Mutations in a minibinder against a Mytilus SCP domain-containing protein

The target was an SCP domain-containing protein from Mytilus: MGGKSTVPEIKKDDWKDIALRAHNKVRKLHNAPPLKYSKDLSMYAQNHALYLKTKTKVHRSGMYCQGEHIGENIAERILPASVKEYGGKDVTQDWYNEIEQYSYYDNDPPNRTKTKCRNFTQLIWKDTKEVGFGMTVKGRRVIVVACYKPVGNIKGKYPDNVLPRLVQEESERRFSKCLSPRDNESDEDDNI

Starting binder: VSEEFETFLDEDGDIDLRFTRKKAHGEPATDEEDREVMKFPLELAEEDPEASVKLYDKVRRRQ

Modelled complex:
Amino acid sequence: MGGKSTVPEIKKDDWKDIALRAHNKVRKLHNAPPLKYSKDLSMYAQNHALYLKTKTKVHRSGMYCQGEHIGENIAERILPASVKEYGGKDVTQDWYNEIEQYSYYDNDPPNRTKTKCRNFTQLIWKDTKEVGFGMTVKGRRVIVVACYKPVGNIKGKYPDNVLPRLVQEESERRFSKCLSPRDNESDEDDNI
Amino acid sequence: VSEEFETFLDEDGDIDLRFTRKKAHGEPATDEEDREVMKFPLELAEEDPEASVKLYDKVRRRQ
């Protein structure tokens, strides 16, 4: 299917579905139920992404959706000239990689740890049920926003919601080694 | 600013109370009203990106 562009915004439905499946893949590794797509949360995410495009620094909106606080993950990437795409699998990998900053030995992580890995902990938060996505691209700057409901990252609830990995050896190796969008699904294939 | 952006404003240039989470008489917005308020900036995004962002920012700040 070589006729369509792979830039982040050309197939919103395709890239959001890819993001949802990537989310649910890593959630399964952590024994968390799959998320459902939410059109309402995606409206919030897209609005915030468009707003952030006008700003030099990204920040969370802190908004409510239907009377409830929403969780928010944000990625900002300045793509090098050699990179032609940044999509749902790539952003999920970037947020998941924050697992390297998380310690399961604490009953409730200290605030410094929570700040460094908050995208990871929201990504796999067991009680979260829904997610929506938004993306904007300006030149080489890509911003992705994900909105989650119910909100995660609640003090006192990390042990019950941020579960350890079920299949440590293969899953950890594949995600830790794969930094290229093209190699996210391939193990150890470095000659392409 | 586009004329569609001004339809979301009251006489003083503030977001019309119909488009805020709390109405002037203290009743909370319905789920449908919340959805409509977030829909409007997206509808403007292609035609008037600056108005879209300004409207979203006003809605966000009044929550």

Every structure and effect on binding here was computed from a predicted interface, not measured.

1. The first round changed Y to I at position 56 of the starting binder, the initial parent sequence. In helix 2, Y56 had rested against target N47, H48, Y51 and M63 and hydrogen-bonded to H48. After the mutation, the binder showed a large loss in predicted affinity. No reliable binding pose emerged, probably because isoleucine lacks both the broad ring and the hydroxyl.

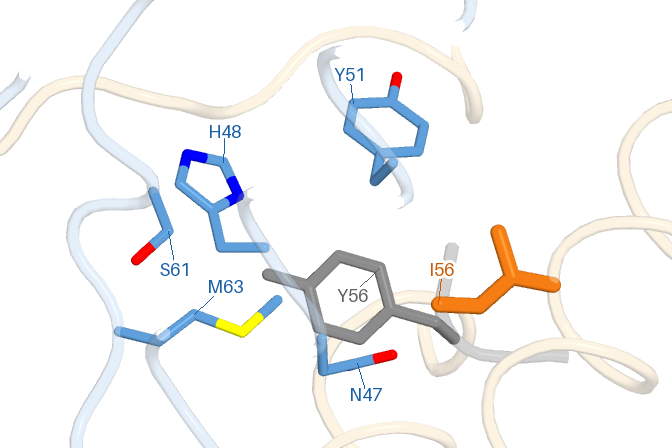
Y to I at position 56, with the old side chain gray, the new one orange, and target N47, H48, Y51, S61 and M63 blue. Here and below, any dashes link polar atoms that lie close in one sampled model; only those that persist from model to model count as bonds in the text.

2. Next came D to P at position 34 in helix 1, where aspartate had grazed target Y44, Q66 and G67. Predicted binding was severely impaired. The binder could not be placed with confidence, likely because proline, which lacks a backbone NH, disturbed the helix.

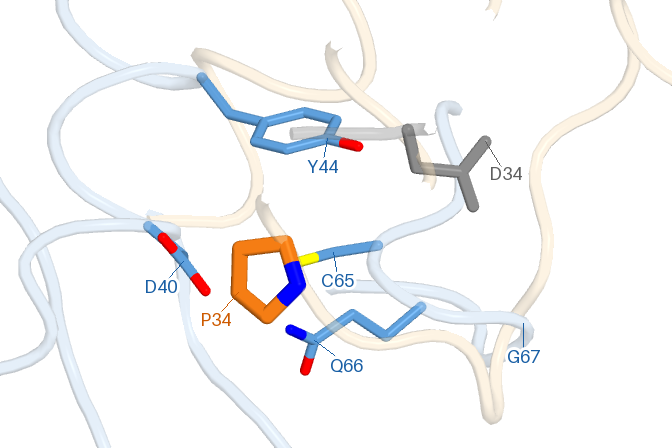
D to P at position 34, overlaid on the parent pose, with target D40, Y44, C65, Q66 and G67.

3. R to E at position 35 replaced a helix 1 arginine that had contacted target M43 and formed a salt bridge with target D40. This rendered the binder far less potent in the predictions. Its placement became uncertain, plausibly because an attractive charge pair had turned repulsive.

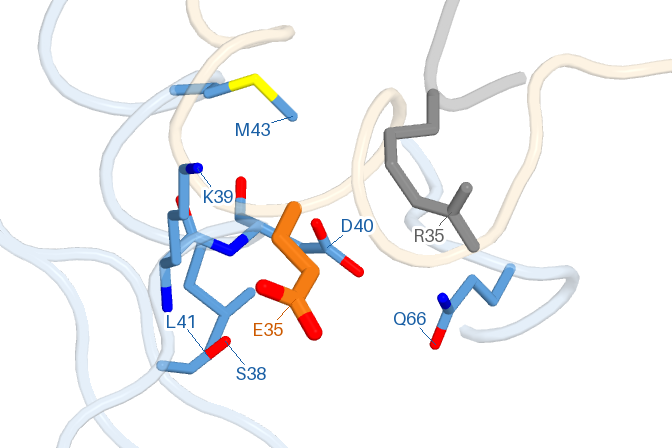
R to E at position 35, overlaid on the parent pose, with target residues including D40, M43 and Q66.

4. D to R at position 57 changed a helix 2 residue that had leaned on target Y51. Afterward, computed affinity fell far below that of the parent sequence. No dependable pose remained to explain it, though arginine's length or opposite charge may have fitted poorly there.

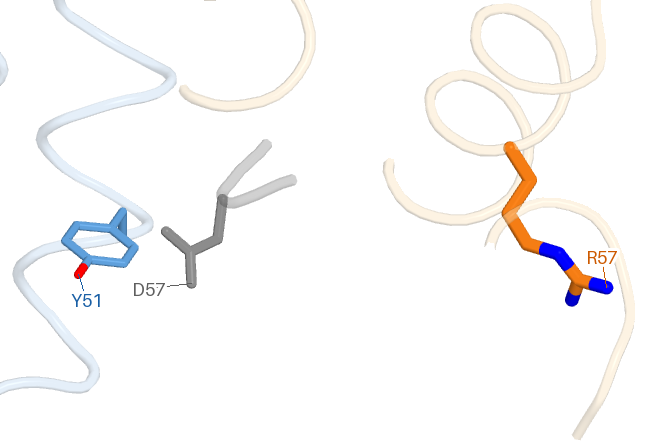
D to R at position 57, overlaid on the parent pose, with target Y51.

5. R to N at position 35 again replaced the arginine facing target D40 and M43. Modelled binding was greatly impaired, and the complex had no clear arrangement. Since a neutral residue fared badly too, the site probably needed arginine's positive charge, its reach, or both.

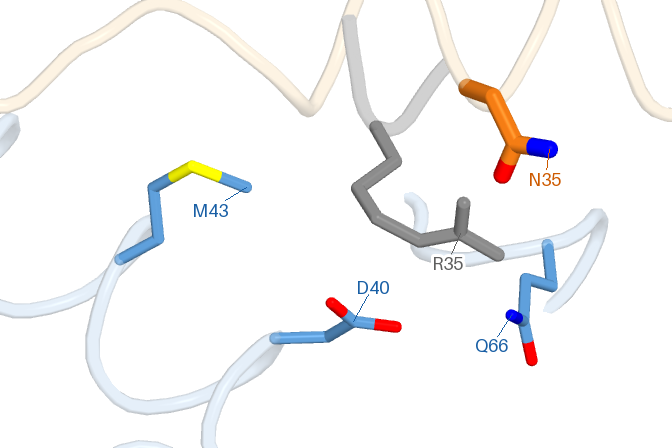
R to N at position 35, with target D40, M43 and Q66.

6. P to L at position 41 replaced a helix 1 proline that had only brushed target N47. The mutation made the binder far more potent in the predictions, and this variant became the parent sequence. L41 also just brushed that asparagine, while binder R21 gained a contact with target Y64. A nonpolar, helix-friendly side chain may have steadied the binder's own fold.

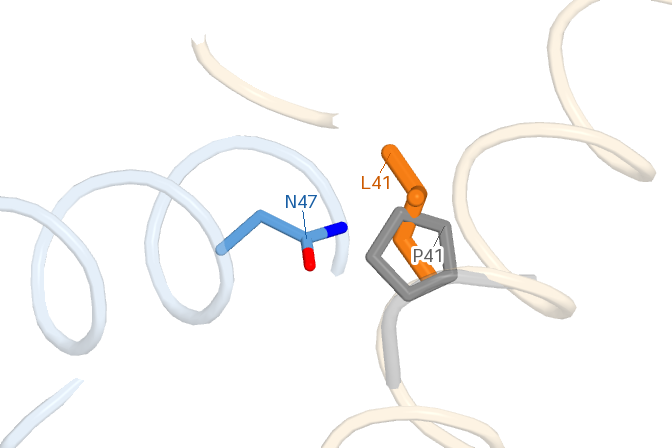
P to L at position 41, with target N47.

7. L to H at position 41 exchanged that leucine, with its light touch on target N47, for a polar ring. The binder then showed a steep drop in expected affinity. No trustworthy pose was found, perhaps because histidine is less hydrophobic and less suited to a helix.

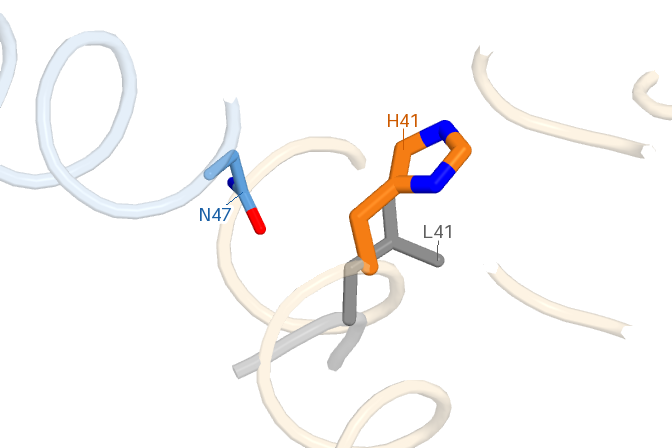
L to H at position 41, with target N47.

8. R to I at position 60 removed a helix 2 arginine that had hydrogen-bonded to target Y51 and lain against Y51, S61 and M63. Predicted binding was impaired. The binder shifted, I60 reached only target Y51, and binder D57 picked up a hydrogen bond to that tyrosine. The new bond apparently could not make up for arginine's reach to the target loop.

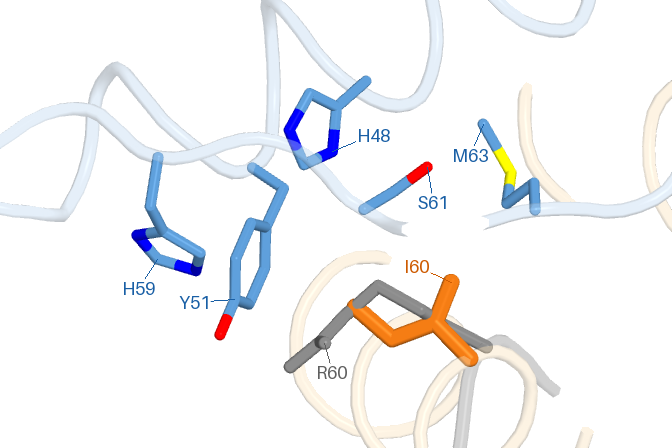
R to I at position 60, with target H48, Y51, H59, S61 and M63.

9. L to T at position 42 altered a helix 1 leucine nestled against target M43, Q46 and N47. It left the binder less potent, as modelled. T42 hydrogen-bonded to target N47 and binder V53 reached target L50, but binder R21, R35 and M38 lost their packing with target Y64, M43 and N47, respectively. Leucine's nonpolar surface was probably worth more than the added hydrogen bond.

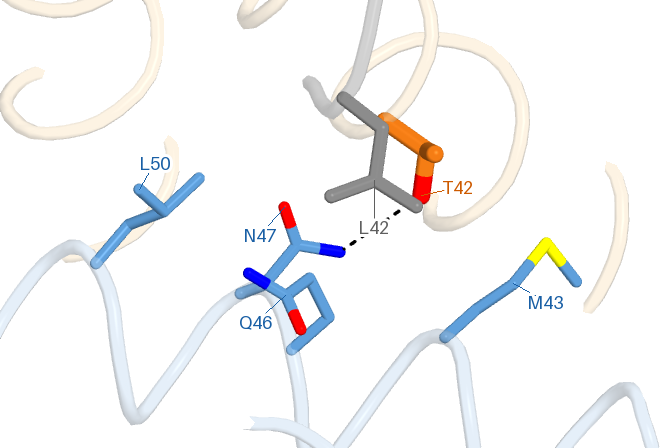
L to T at position 42, with target M43, Q46, N47 and L50.

10. D to T at position 31 changed a helix 1 residue that had sat against target Q66. Computed affinity was about level with the parent sequence, which was retained. The pose moved and binder R21 left target Y64, but T31 still met target Q66, suggesting that this contact did not require a negative charge.

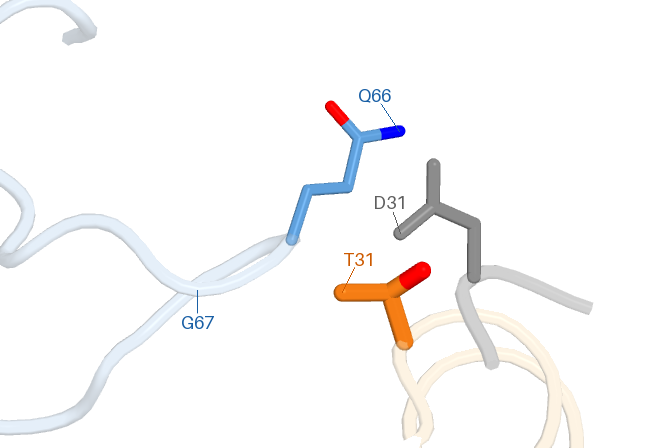
D to T at position 31, with target Q66 and G67.

11. L to Q at position 41 put an amide where leucine had skimmed target N47. Predicted binding was badly impaired. Q41 skimmed the same residue, so the contacts did not explain the loss. Glutamine suits helices well, which suggests that leucine's nonpolar character mattered beyond simply displacing proline.

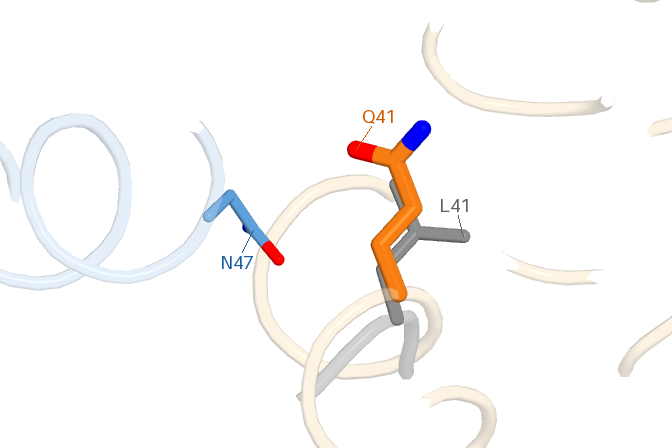
L to Q at position 41, with target N47.

12. E to K at position 47 reversed a charge in binder helix 1 that had made no consistent target contact. This left the binder neither more nor less potent in the predictions, and it was not carried forward. K47 found no steady partner either, so its charge probably mattered little. Binder R21 lost target Y64 at no evident cost.

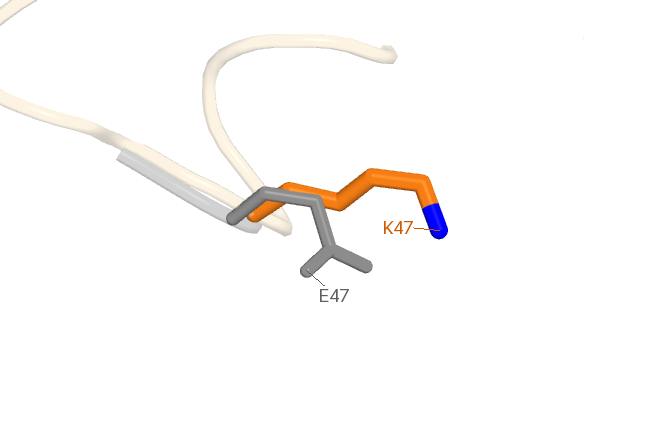
E to K at position 47, with no target residue near enough to draw.

13. L to M at position 42 revisited the leucine lying against target M43, Q46 and N47. After this mutation, the binder lost predicted affinity. M42 kept target M43 and Q46 but not N47, and binder R21 again parted from target Y64. Together with the threonine result, this suggested that the site preferred leucine's shape as well as its hydrophobicity.

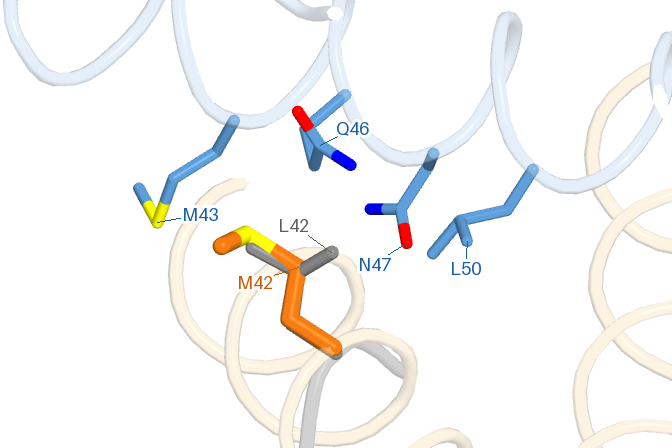
L to M at position 42, with target M43, Q46, N47 and L50.

14. D to M at position 34 replaced an aspartate in marginal contact with target Y44 and Q66. Modelled binding was improved, and M34 joined L41 in the parent sequence. Methionine lightly touched target Y44 and M63, while binder D31 gained a hydrogen bond to the backbone of target Q66. An uncharged, helix-favoring residue likely suited these largely nonpolar neighbors better.

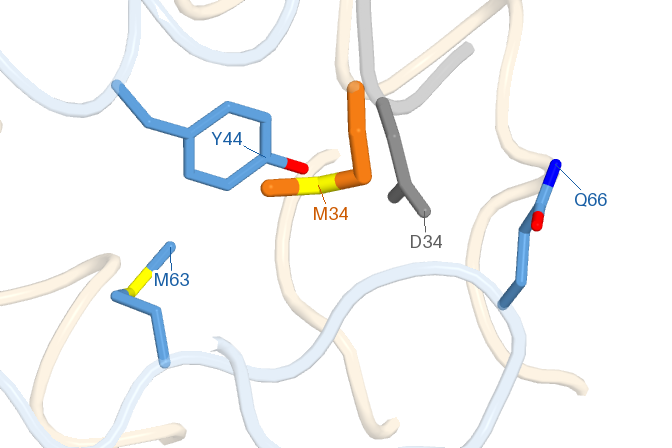
D to M at position 34, with target Y44, M63 and Q66.

15. Y to S at position 56 shrank the tyrosine that had covered target N47, H48 and Y51 and hydrogen-bonded to H48. This rendered the binder much less potent in the predictions, with no convincing pose. Neither a small hydroxyl residue nor the earlier isoleucine could stand in, so the ring's size and reach were probably important.

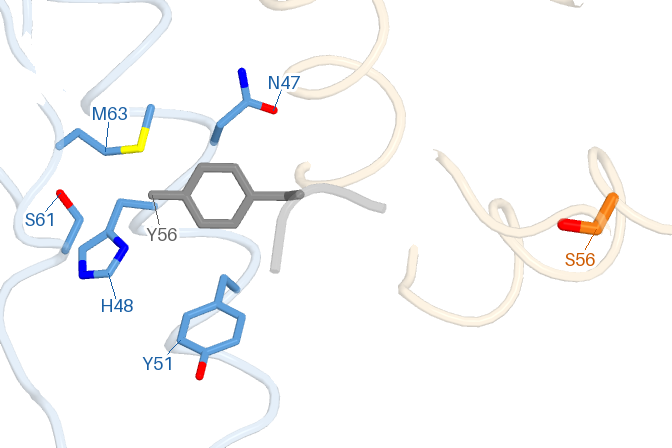
Y to S at position 56, overlaid on the parent pose, with target N47, H48, Y51, S61 and M63.

16. H to P at position 25 changed a binder loop residue with no lasting target contact. The binder showed a gain in predicted affinity over the parent sequence, and the mutation was kept. P25 made no steady contact either, but binder L41 now settled against target N47, while binder R21 left target Y64. Any effect was presumably indirect, perhaps through a stiffer loop.

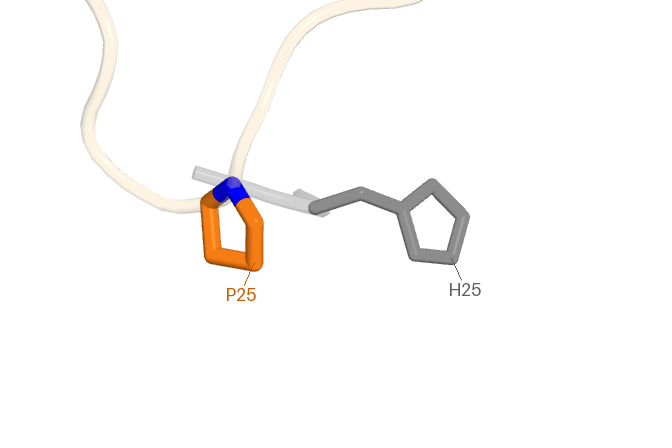
H to P at position 25, with the old binder overlaid on the new pose and no target residue near enough to draw.

The best design carried P25, M34 and L41 and was predicted to bind far better than the start, with a confidently modelled interface: VSEEFETFLDEDGDIDLRFTRKKAPGEPATDEEMREVMKFLLELAEEDPEASVKLYDKVRRRQ

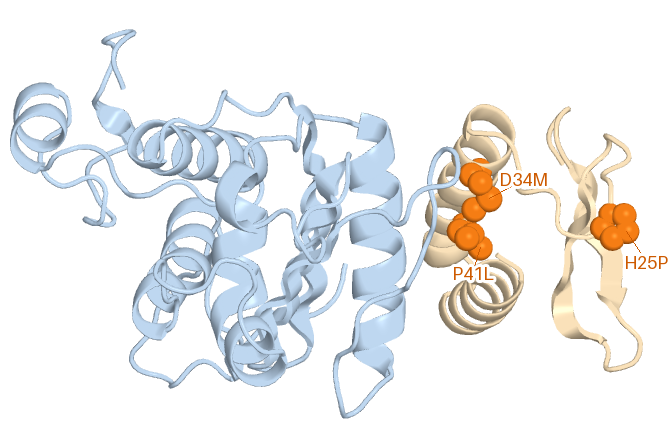
The final complex, with the target pale blue, the binder pale orange and side chains that differ from the start as orange spheres.

Overall, the predictions favored two binder helices covering the target's helical stretch from D40 to T54 and its loop from S61 to Q66. On the binder, they favored tyrosine at 56 to pack broadly and hydrogen-bond to target H48, arginine at 35 to pair with target D40, arginine at 60 to span target Y51 and the loop, and leucine at 42 against target M43, Q46 and N47. Aspartate at 57, beside target Y51, was much preferred to arginine. Binder M38, K39, V53 and Q63 also lined the final interface but were never varied.

At the margins, the predictions preferred leucine at binder position 41, methionine at 34 and a loop proline at 25, and tolerated threonine at 31 and lysine at 47. They disfavored proline at helical positions 34 and 41, polar residues at 41, threonine or methionine at 42, and the shorter replacements tried at 35, 56 and 60.